The target is a winged helix-turn-helix transcriptional regulator from Archaea.

Target sequence: MKVEDFETAFERILGMRESSLKVLVYILVRGGRVTPKEIVDETGLSQNSVWKAVRRLEAAGVIRSVERGSYEANYGFILALLLLKLQRIAKVVGEGGVGQE

Starting minibinder sequence: SNEEAFLRAFENGEPFNFDDDDDDDDDDDEWPEEAQSEEFQRFADRMDALLEELVAAAGGKISKAEIVLSVAHAAAQ

Folding the sequences together gives this model.
């Protein structure tokens, strides 16, 4: 699977945009702990775009600071977001046909 | 040194220099309002615990990141 496939997935499900999308997918695909400098070097985004994206993602709880200047994806939170969005999609499709179990 | 300046500005919440900034990132992403609740935070904590259990059951052959990526990819199909 290609990085672009993951970008498409997060864009479709979570509505993520340009630099926040690219930064999060990079962190997930690379894995582990990353620094904003590494992200700039590897994604080709501008320094300002990366710092803005990191701030937005951290404020949202999607990534967390594990040491000064080092970040890691908040995997449980991201999974919960994906499931919440999927639940809402299923509700729209299944509206009127509710089976409780 | 530039990395240190970036970290200092970021830690203090200060604006960084925009000399080479792209304007296409000015808008915030749309996050569900429920994601800000304590109830959702507890759910997210349970999901992280589940991910830890899955990684352990797989003997470390798959990572949390790989699981999350796979879920996102499957859901987008």
């Amino acid at each position: 699977m290609k990085v672009e496939d993951f970008e498409t997935a997060f864009e479709r499900i979570l509505g993520m945009r340009e630099s926040s999308l690219k930064v999060l997918v990079y962190i997930l695909v690379r894995g582990g702990r990353v620094t904003p400098k590494e992200i700039v070097d590897e994604t080709g985004l501008s320094q300002n775009s990366v710092w803005k994206a990191v701030r937005r993602l951290e404020a949202a709880g999607v990534i967390r600071s594990v040491e000064r200047g080092s970040y890691e994806a908040n995997y449980g939170f991201i999974l919960a977001l994906l499931l919440l969005k999927l639940q809402r999609i299923a509700k729209v499709v299944g509206e009127g046909g509710v089976g409780q179990e | 040194s530039n990395e240190e300046a970036f970290l200092r500005a970021f830690e203090n919440g200060e604006p960084f220099n925009f000399d080479d900034d792209d304007d296409d990132d000015d808008d915030d992403d749309e996050w569900p309002e429920e994601a800000q609740s304590e109830e959702f935070q507890r759910f997210a904590d349970r999901m992280d615990a589940l991910l830890e259990e899955l990684v352990a059951a797989a003997g470390g052959k798959i990572s949390k990141a790989e699981i999350v990526l796979s879920v996102a990819h499957a859901a987008a199909q």

All structures and binding outcomes here are computer predictions, not measurements.

## Variant 1: A9E, W31F, E34L

Binder Trp31 rests against target Met16, Ala60, Val62 and Leu81, Glu34 touches target Leu84 and pairs with Arg88, and binder Ala9 has no stable partner. As long as A9E, W31F and E34L are included, the binder is predicted to outbind the starting design.

Phe31 trades target Val62 for Leu14, Leu34 stays on Leu84, and binder Glu30 gains salt bridges to target Lys85 and Arg88. Nonpolar side chains may suit this leucine-rich surface, though no single change can be credited. This becomes the working design.

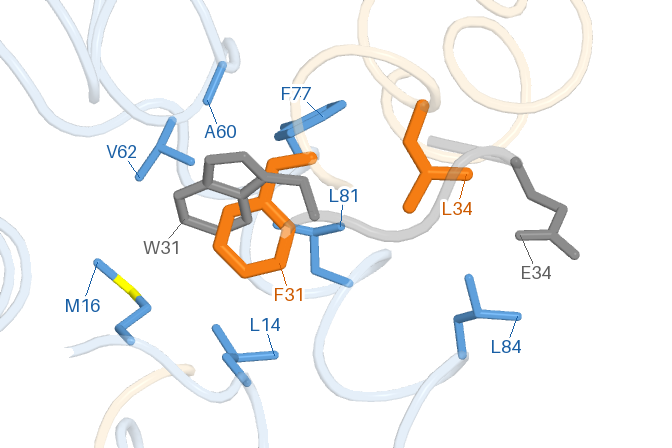
W31F and E34L near target Leu14, Met16, Leu81 and Leu84, with old side chains gray, new ones orange and target residues blue. Here and below, any dashes link polar atoms that lie close in one sampled model; the description keeps to bonds found in a majority of the models.

## Variant 2: D29A, A44V, M47E

In the binder's third helix, Ala44 touches target Phe77 and Met47 covers Gly76, Leu79, Ala80 and Leu83. Binder Asp29 grazes target Leu14 and Arg56. Together, the changes are predicted to be unfavorable for binding.

Ala29 loses touch, Val44 adds target Gly76, and Glu47 keeps methionine's neighbors. Burying a carboxylate among nonpolar groups is a plausible cost, as is crowding by valine.

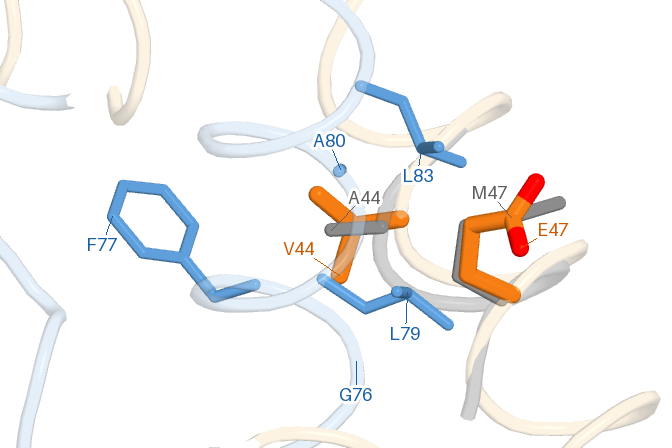
M47E and A44V beside target Gly76, Phe77, Leu79, Ala80 and Leu83.

## Variant 3: F6L, D22W, F40L

Binder Phe6 touches target Pro36, Gln47 and Trp51, binder Asp22 hydrogen-bonds to target Ser49, and binder Phe40 sits among target Phe77, Ala80, Leu81 and Leu84. The short version for this trio: worse predicted binding.

The binder shifts, Leu6 and Trp22 find no lasting partners, and Leu40 keeps only target Phe77 and Leu81. Lost aromatic coverage and the missing hydrogen bond could both contribute.

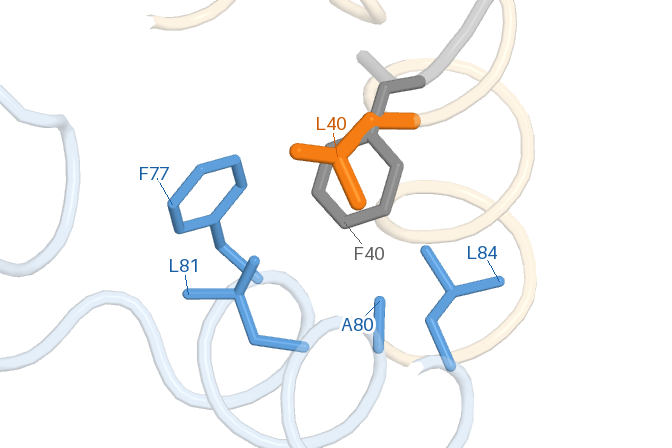
F40L among target Phe77, Ala80, Leu81 and Leu84.

## Variant 4: L7Q, F16E, F40R

Binder Leu7 touches target Pro36, Phe16 meets target Trp51, and Phe40 occupies the same nonpolar patch. If these changes are engineered in, the target is expected to find the binder a far looser partner.

Gln7 moves to target Gly69 and Glu16 disengages. Arg40 retains only target Leu84 and approaches Arg88, so charge repulsion probably compounds the lost packing.

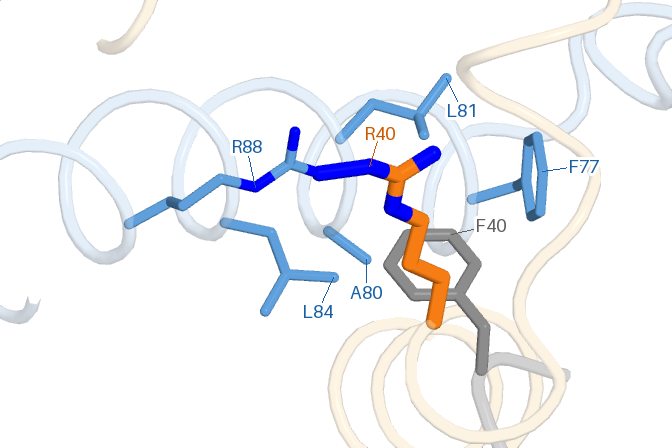
F40R with target Phe77, Ala80, Leu81, Leu84 and Arg88.

## Variant 5: E9I, A35S, L51F

Binder Leu51 lies against target Tyr75 and Leu79, Ala35 touches target Phe77, and Glu9 has no regular contact. In the model, this variant engages the target far less strongly than the working design does.

No reliable bound arrangement emerges, so contacts cannot explain the drop. One possibility is that a rigid ring does not fit at position 51.

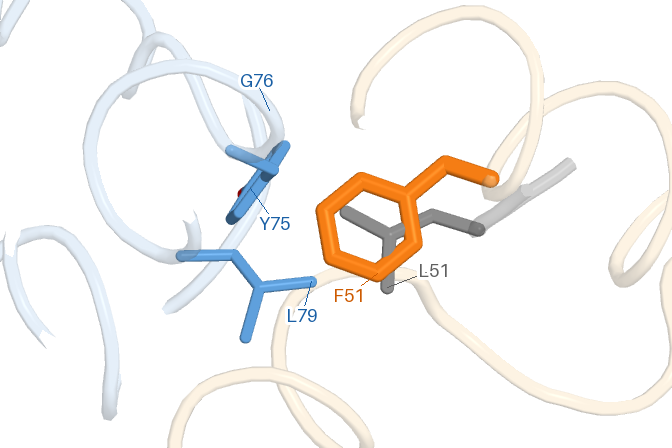
L51F beside target Tyr75, Gly76 and Leu79.

## Variant 6: D28E, P32R, M47S

Binder Asp28 lacks a stable partner, Pro32 touches target Ala60, and Met47 covers target Gly76, Leu79, Ala80 and Leu83. Once these changes are made, the binder is predicted to grip more tightly than the working design.

The longer Glu28 hydrogen-bonds to target Ser20 and lies along Arg56, forming a salt bridge. Arg32 keeps target Ala60, while Ser47 keeps Gly76 and Leu79 without bringing a charge. The added reach at 28 may explain the gain, but it is not isolated. All three changes carry forward.

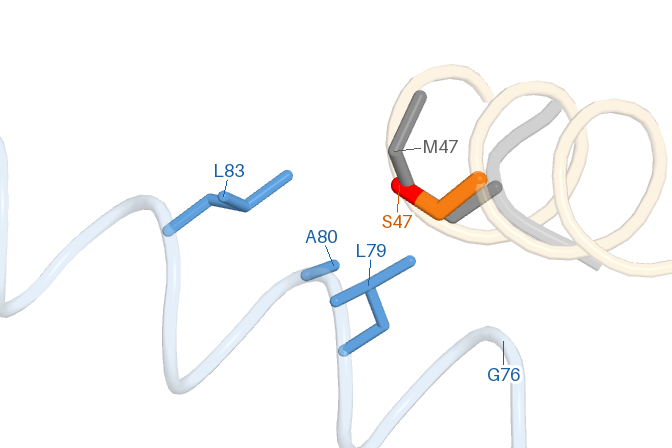
M47S against target Gly76, Leu79, Ala80 and Leu83.

## Variant 7: D21R

Asp21, in the binder's acidic loop, makes no lasting contact. With D21R included, the binder is expected to track the working design closely.

Arg21 is equally unengaged, which probably makes the charge reversal harmless. Binder Asp23 loses its hydrogen bond to target Ser19 at no evident cost.

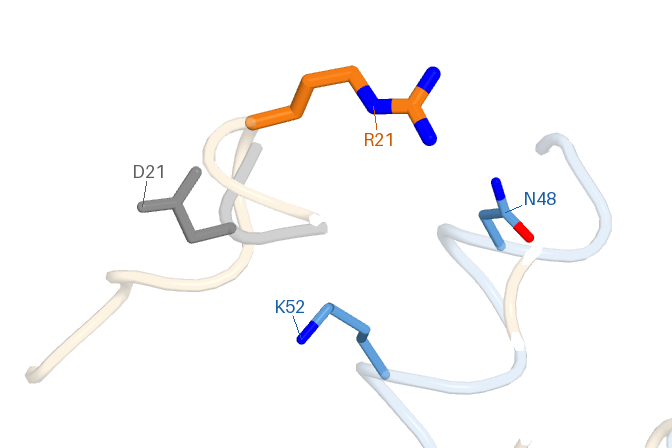
D21R near target Asn48 and Lys52.

## Variant 8: D20P, D21R, A35S

Binder Asp20 brushes target Asn48 and Lys52, Asp21 is free, and Ala35 touches target Phe77. The combination is computed to be neutral for binding.

Pro20 grazes target Lys52, Arg21 stays free, and Ser35 keeps Phe77. This stretch of loop seems to contribute little.

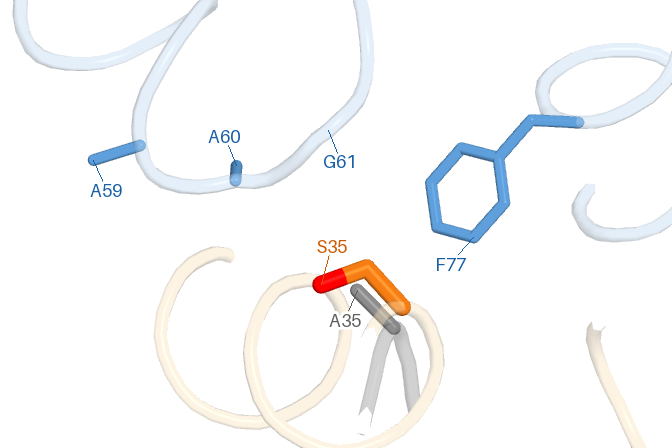
A35S with target Ala59, Ala60, Gly61 and Phe77.

## Variant 9: H73Y

His73, in the binder's fourth helix, contacts target Met1 and Phe6. The short version for H73Y: likely no change in predicted binding.

Tyr73 keeps both and adds target Asp5. Either ring apparently serves, and the extra contact brings no clear benefit.

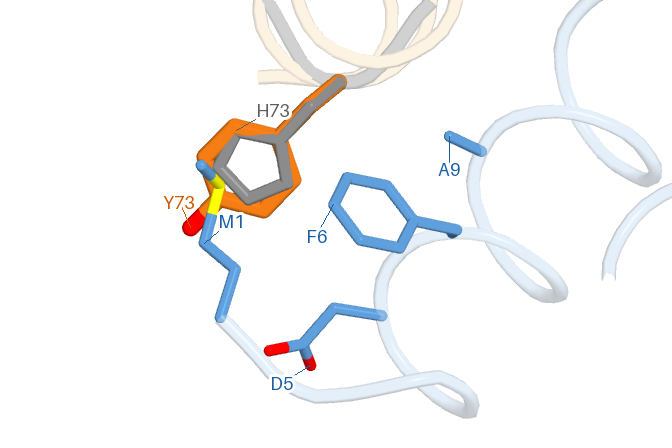
H73Y beside target Met1, Asp5, Phe6 and Ala9.

## Variant 10: A35S

Binder Ala35 leans on target Phe77. If A35S alone is introduced, the target is expected to find the binder an essentially unchanged partner.

Serine keeps that contact, presumably because it is nearly as small. This points toward L51F or E9I as the trouble in variant 5.

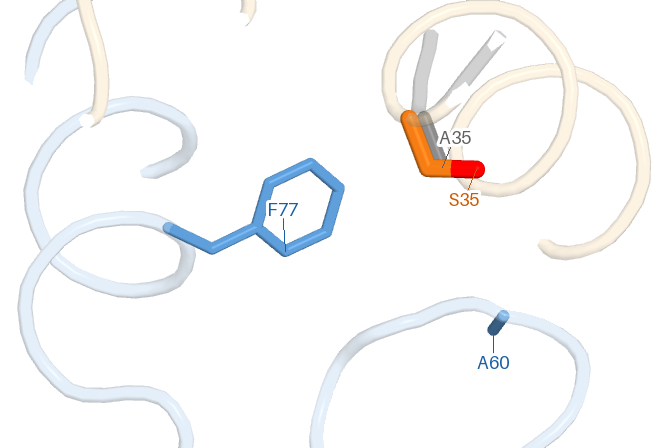
A35S near target Ala60 and Phe77.

## Variant 11: N2E, A35V, L69W

Binder Leu69 nestles among target Phe6, Leu28 and Val29, Ala35 meets target Phe77, and Asn2 skims target Glu67, Arg68 and Gly69. As modelled, the variant engages the target far less strongly than the working design.

Trp69 and Val35 keep the same neighbors and Glu2 has none. Elsewhere, binder Glu28 loses its hydrogen bond to target Ser20, and Glu30 its salt bridge to target Lys85. Extra bulk at 69 or 35 may disturb how the helices sit.

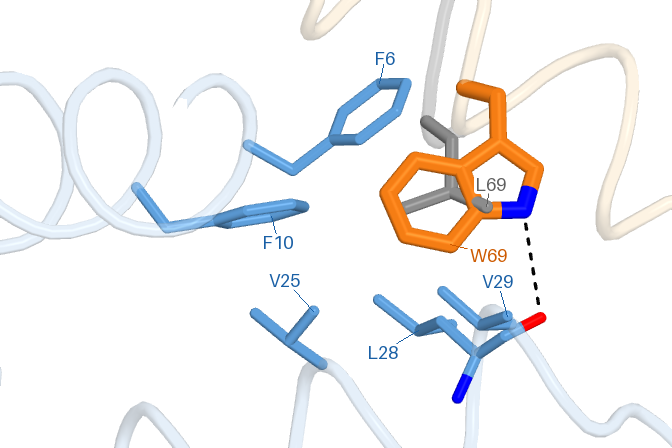
L69W among target Phe6, Phe10, Val25, Leu28 and Val29.

## Variant 12: V55A

Val55, in the binder's third helix, has no persistent target contact. Once V55A is made, the predicted grip is about as tight as the working design's.

Ala55 also stays clear, so the trimming probably leaves the interface alone.

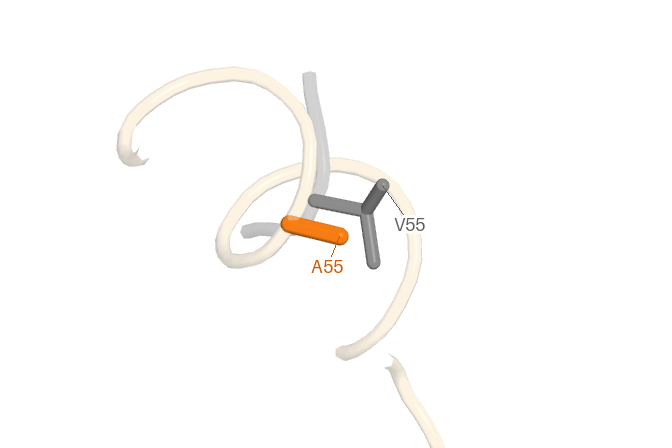
V55A, with no target residue close enough to be drawn.

## Variant 13: E3W, F10T, D26Q

Binder Glu3 touches target Trp51, Phe10 meets target Lys37 and Gln47, and Asp26 hydrogen-bonds to the backbone of target Arg17. With these changes included, modelled binding stays close to the working design's.

Trp3 keeps target Trp51, while Thr10 and Gln26 disengage. The lost contacts appear dispensable, unless tryptophan compensates for them.

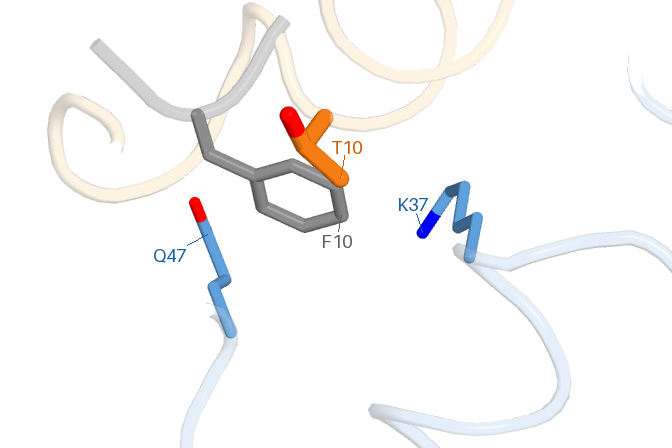
F10T near target Lys37 and Gln47.

## Variant 14: E3D, L7F, F16L

Binder Glu3 rests on target Trp51 and Phe16 on target Gln47, while Leu7 now has no fixed partner. The set is predicted to be neutral for binding.

Asp3 lets go, Phe7 finds target Lys37, and Leu16 moves to target Trp51. The binder's N-terminal region seems able to exchange partners cheaply.

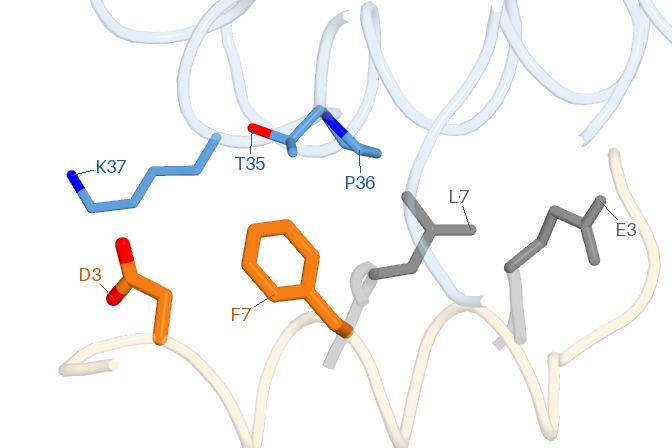
E3D and L7F near target Thr35, Pro36 and Lys37, with the old binder laid onto the new pose.

## Variant 15: L51Y

Binder Leu51 sits against target Tyr75 and Leu79. The short version for L51Y: much worse predicted binding.

The model settles on no trustworthy complex, leaving no contacts to inspect. This lone change echoes the variant containing L51F, suggesting that the site accommodates leucine but not an aromatic ring.

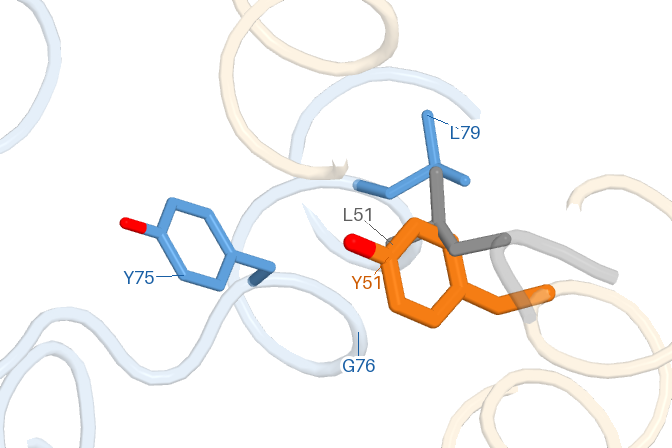
L51Y beside target Tyr75, Gly76 and Leu79.

## Variant 16: E28Q, F43M, V71F

Binder Glu28 bonds with target Ser20 and Arg56, Phe43 touches target Ala80 and Leu83, and Val71 meets target Leu79 and Leu82. If these changes are built in, the target is expected to find the binder much the same partner.

Gln28 keeps the hydrogen bond and packing without the salt bridge, and Met43 retains its neighbors. Phe71 adds target Leu83 and Leu86, but binder Val68 and Ala75 lose target Tyr75 and Ile13, respectively. Gains may offset losses, or the salt bridge may matter little.

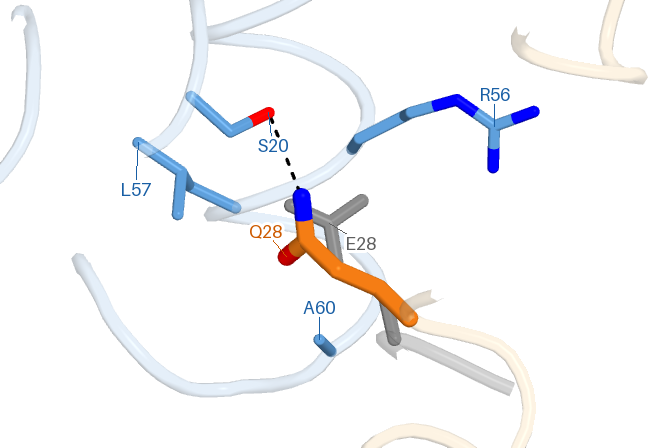
E28Q with target Ser20, Arg56, Leu57 and Ala60.

## Variant 17: E28L

Binder Glu28 hydrogen-bonds to target Ser20 and both lies along and charge-pairs with Arg56. The E28L variant is predicted to engage the target more strongly than the working design does.

Leu28 gives up both polar bonds and simply rests against target Arg56. Arginine's hydrocarbon stem offers a nonpolar surface, and leucine is cheaper to remove from water than glutamate or glutamine. Reach and packing therefore probably matter more here than charge. E28L joins the working design.

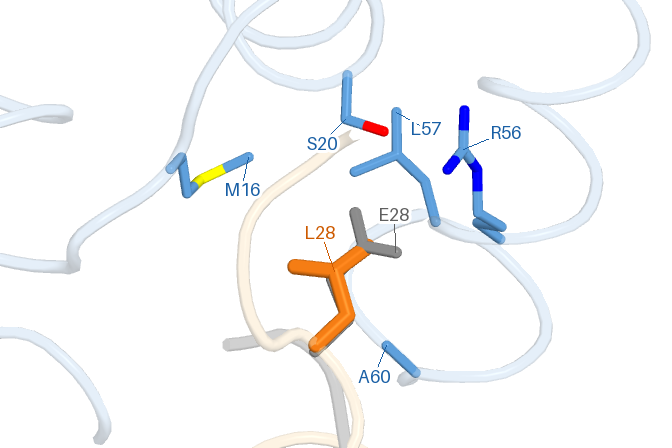
E28L with target Met16, Ser20, Arg56, Leu57 and Ala60.

## Variant 18: L7T, G13H, D23N

Binder Leu7 and Gly13 lack stable contacts, while Asp23 makes a backbone hydrogen bond to target Arg56 and lies near the like-charged target Glu18. Once these changes are made, the computed grip about matches the working design's.

Thr7 reaches target Gly69, His13 meets target Trp51, and Asn23 sheds both the repulsion and the bond. These exchanges seem minor or mutually cancelling, and they are not kept.

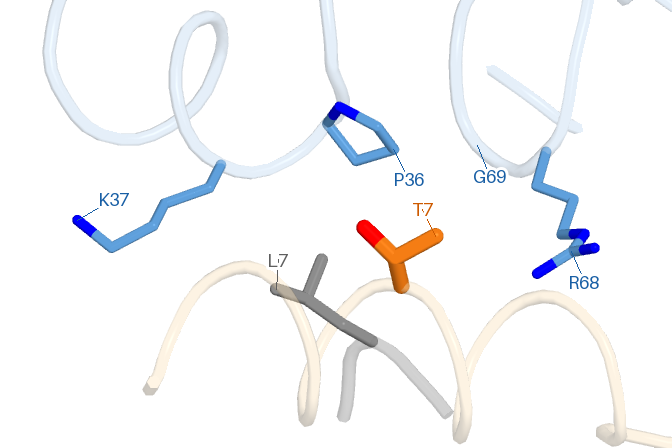
L7T near target Pro36, Lys37, Arg68 and Gly69.

## The final design and what the target favors

The best design is variant 17, predicted to bind far better than the start. Relative to the starting sequence, it carries A9E, D28L, W31F, P32R, E34L and M47S.

Final sequence: SNEEAFLREFENGEPFNFDDDDDDDDDLDEFRELAQSEEFQRFADRSDALLEELVAAAGGKISKAEIVLSVAHAAAQ

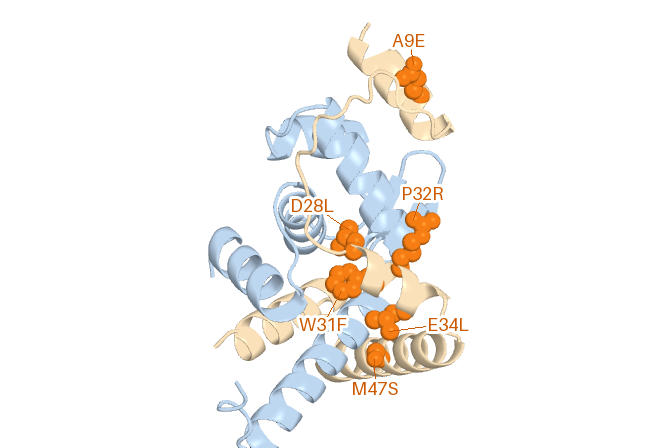
The final complex, target pale blue and binder pale orange, with side chains that differ from the start as orange spheres.

The predictions favor a closely fitted, largely nonpolar face against the target helix that runs from Tyr75 to Arg88. In the confidently modelled final interface, binder Phe40 covers target Phe77, Ala80, Leu81 and Leu84, binder Leu51 meets target Tyr75 and Leu79, and binder Leu69 sits nearby among target Phe6, Leu28 and Val29. The evidence for keeping leucine is direct at 51, whereas support for Phe40 and Leu69 comes from combined changes.

Around this core, the predictions favor leucine at binder position 28 against target Arg56, the only improvement isolated to a single change. Nonpolar Phe31 and Leu34 and a small, uncharged Ser47 belong to favorable combinations, and binder Glu30 supplies an acid for target Lys85 and Arg88. Position 35 accepts alanine or serine, and 73 histidine or tyrosine.

The predictions argue against aromatic rings at 51 and, less directly, against a smaller or positive residue at 40, an acid at 47 and extra bulk at 69. The binder's first helix and acidic loop tolerate many changes, but new contacts there bring no clear predicted gain.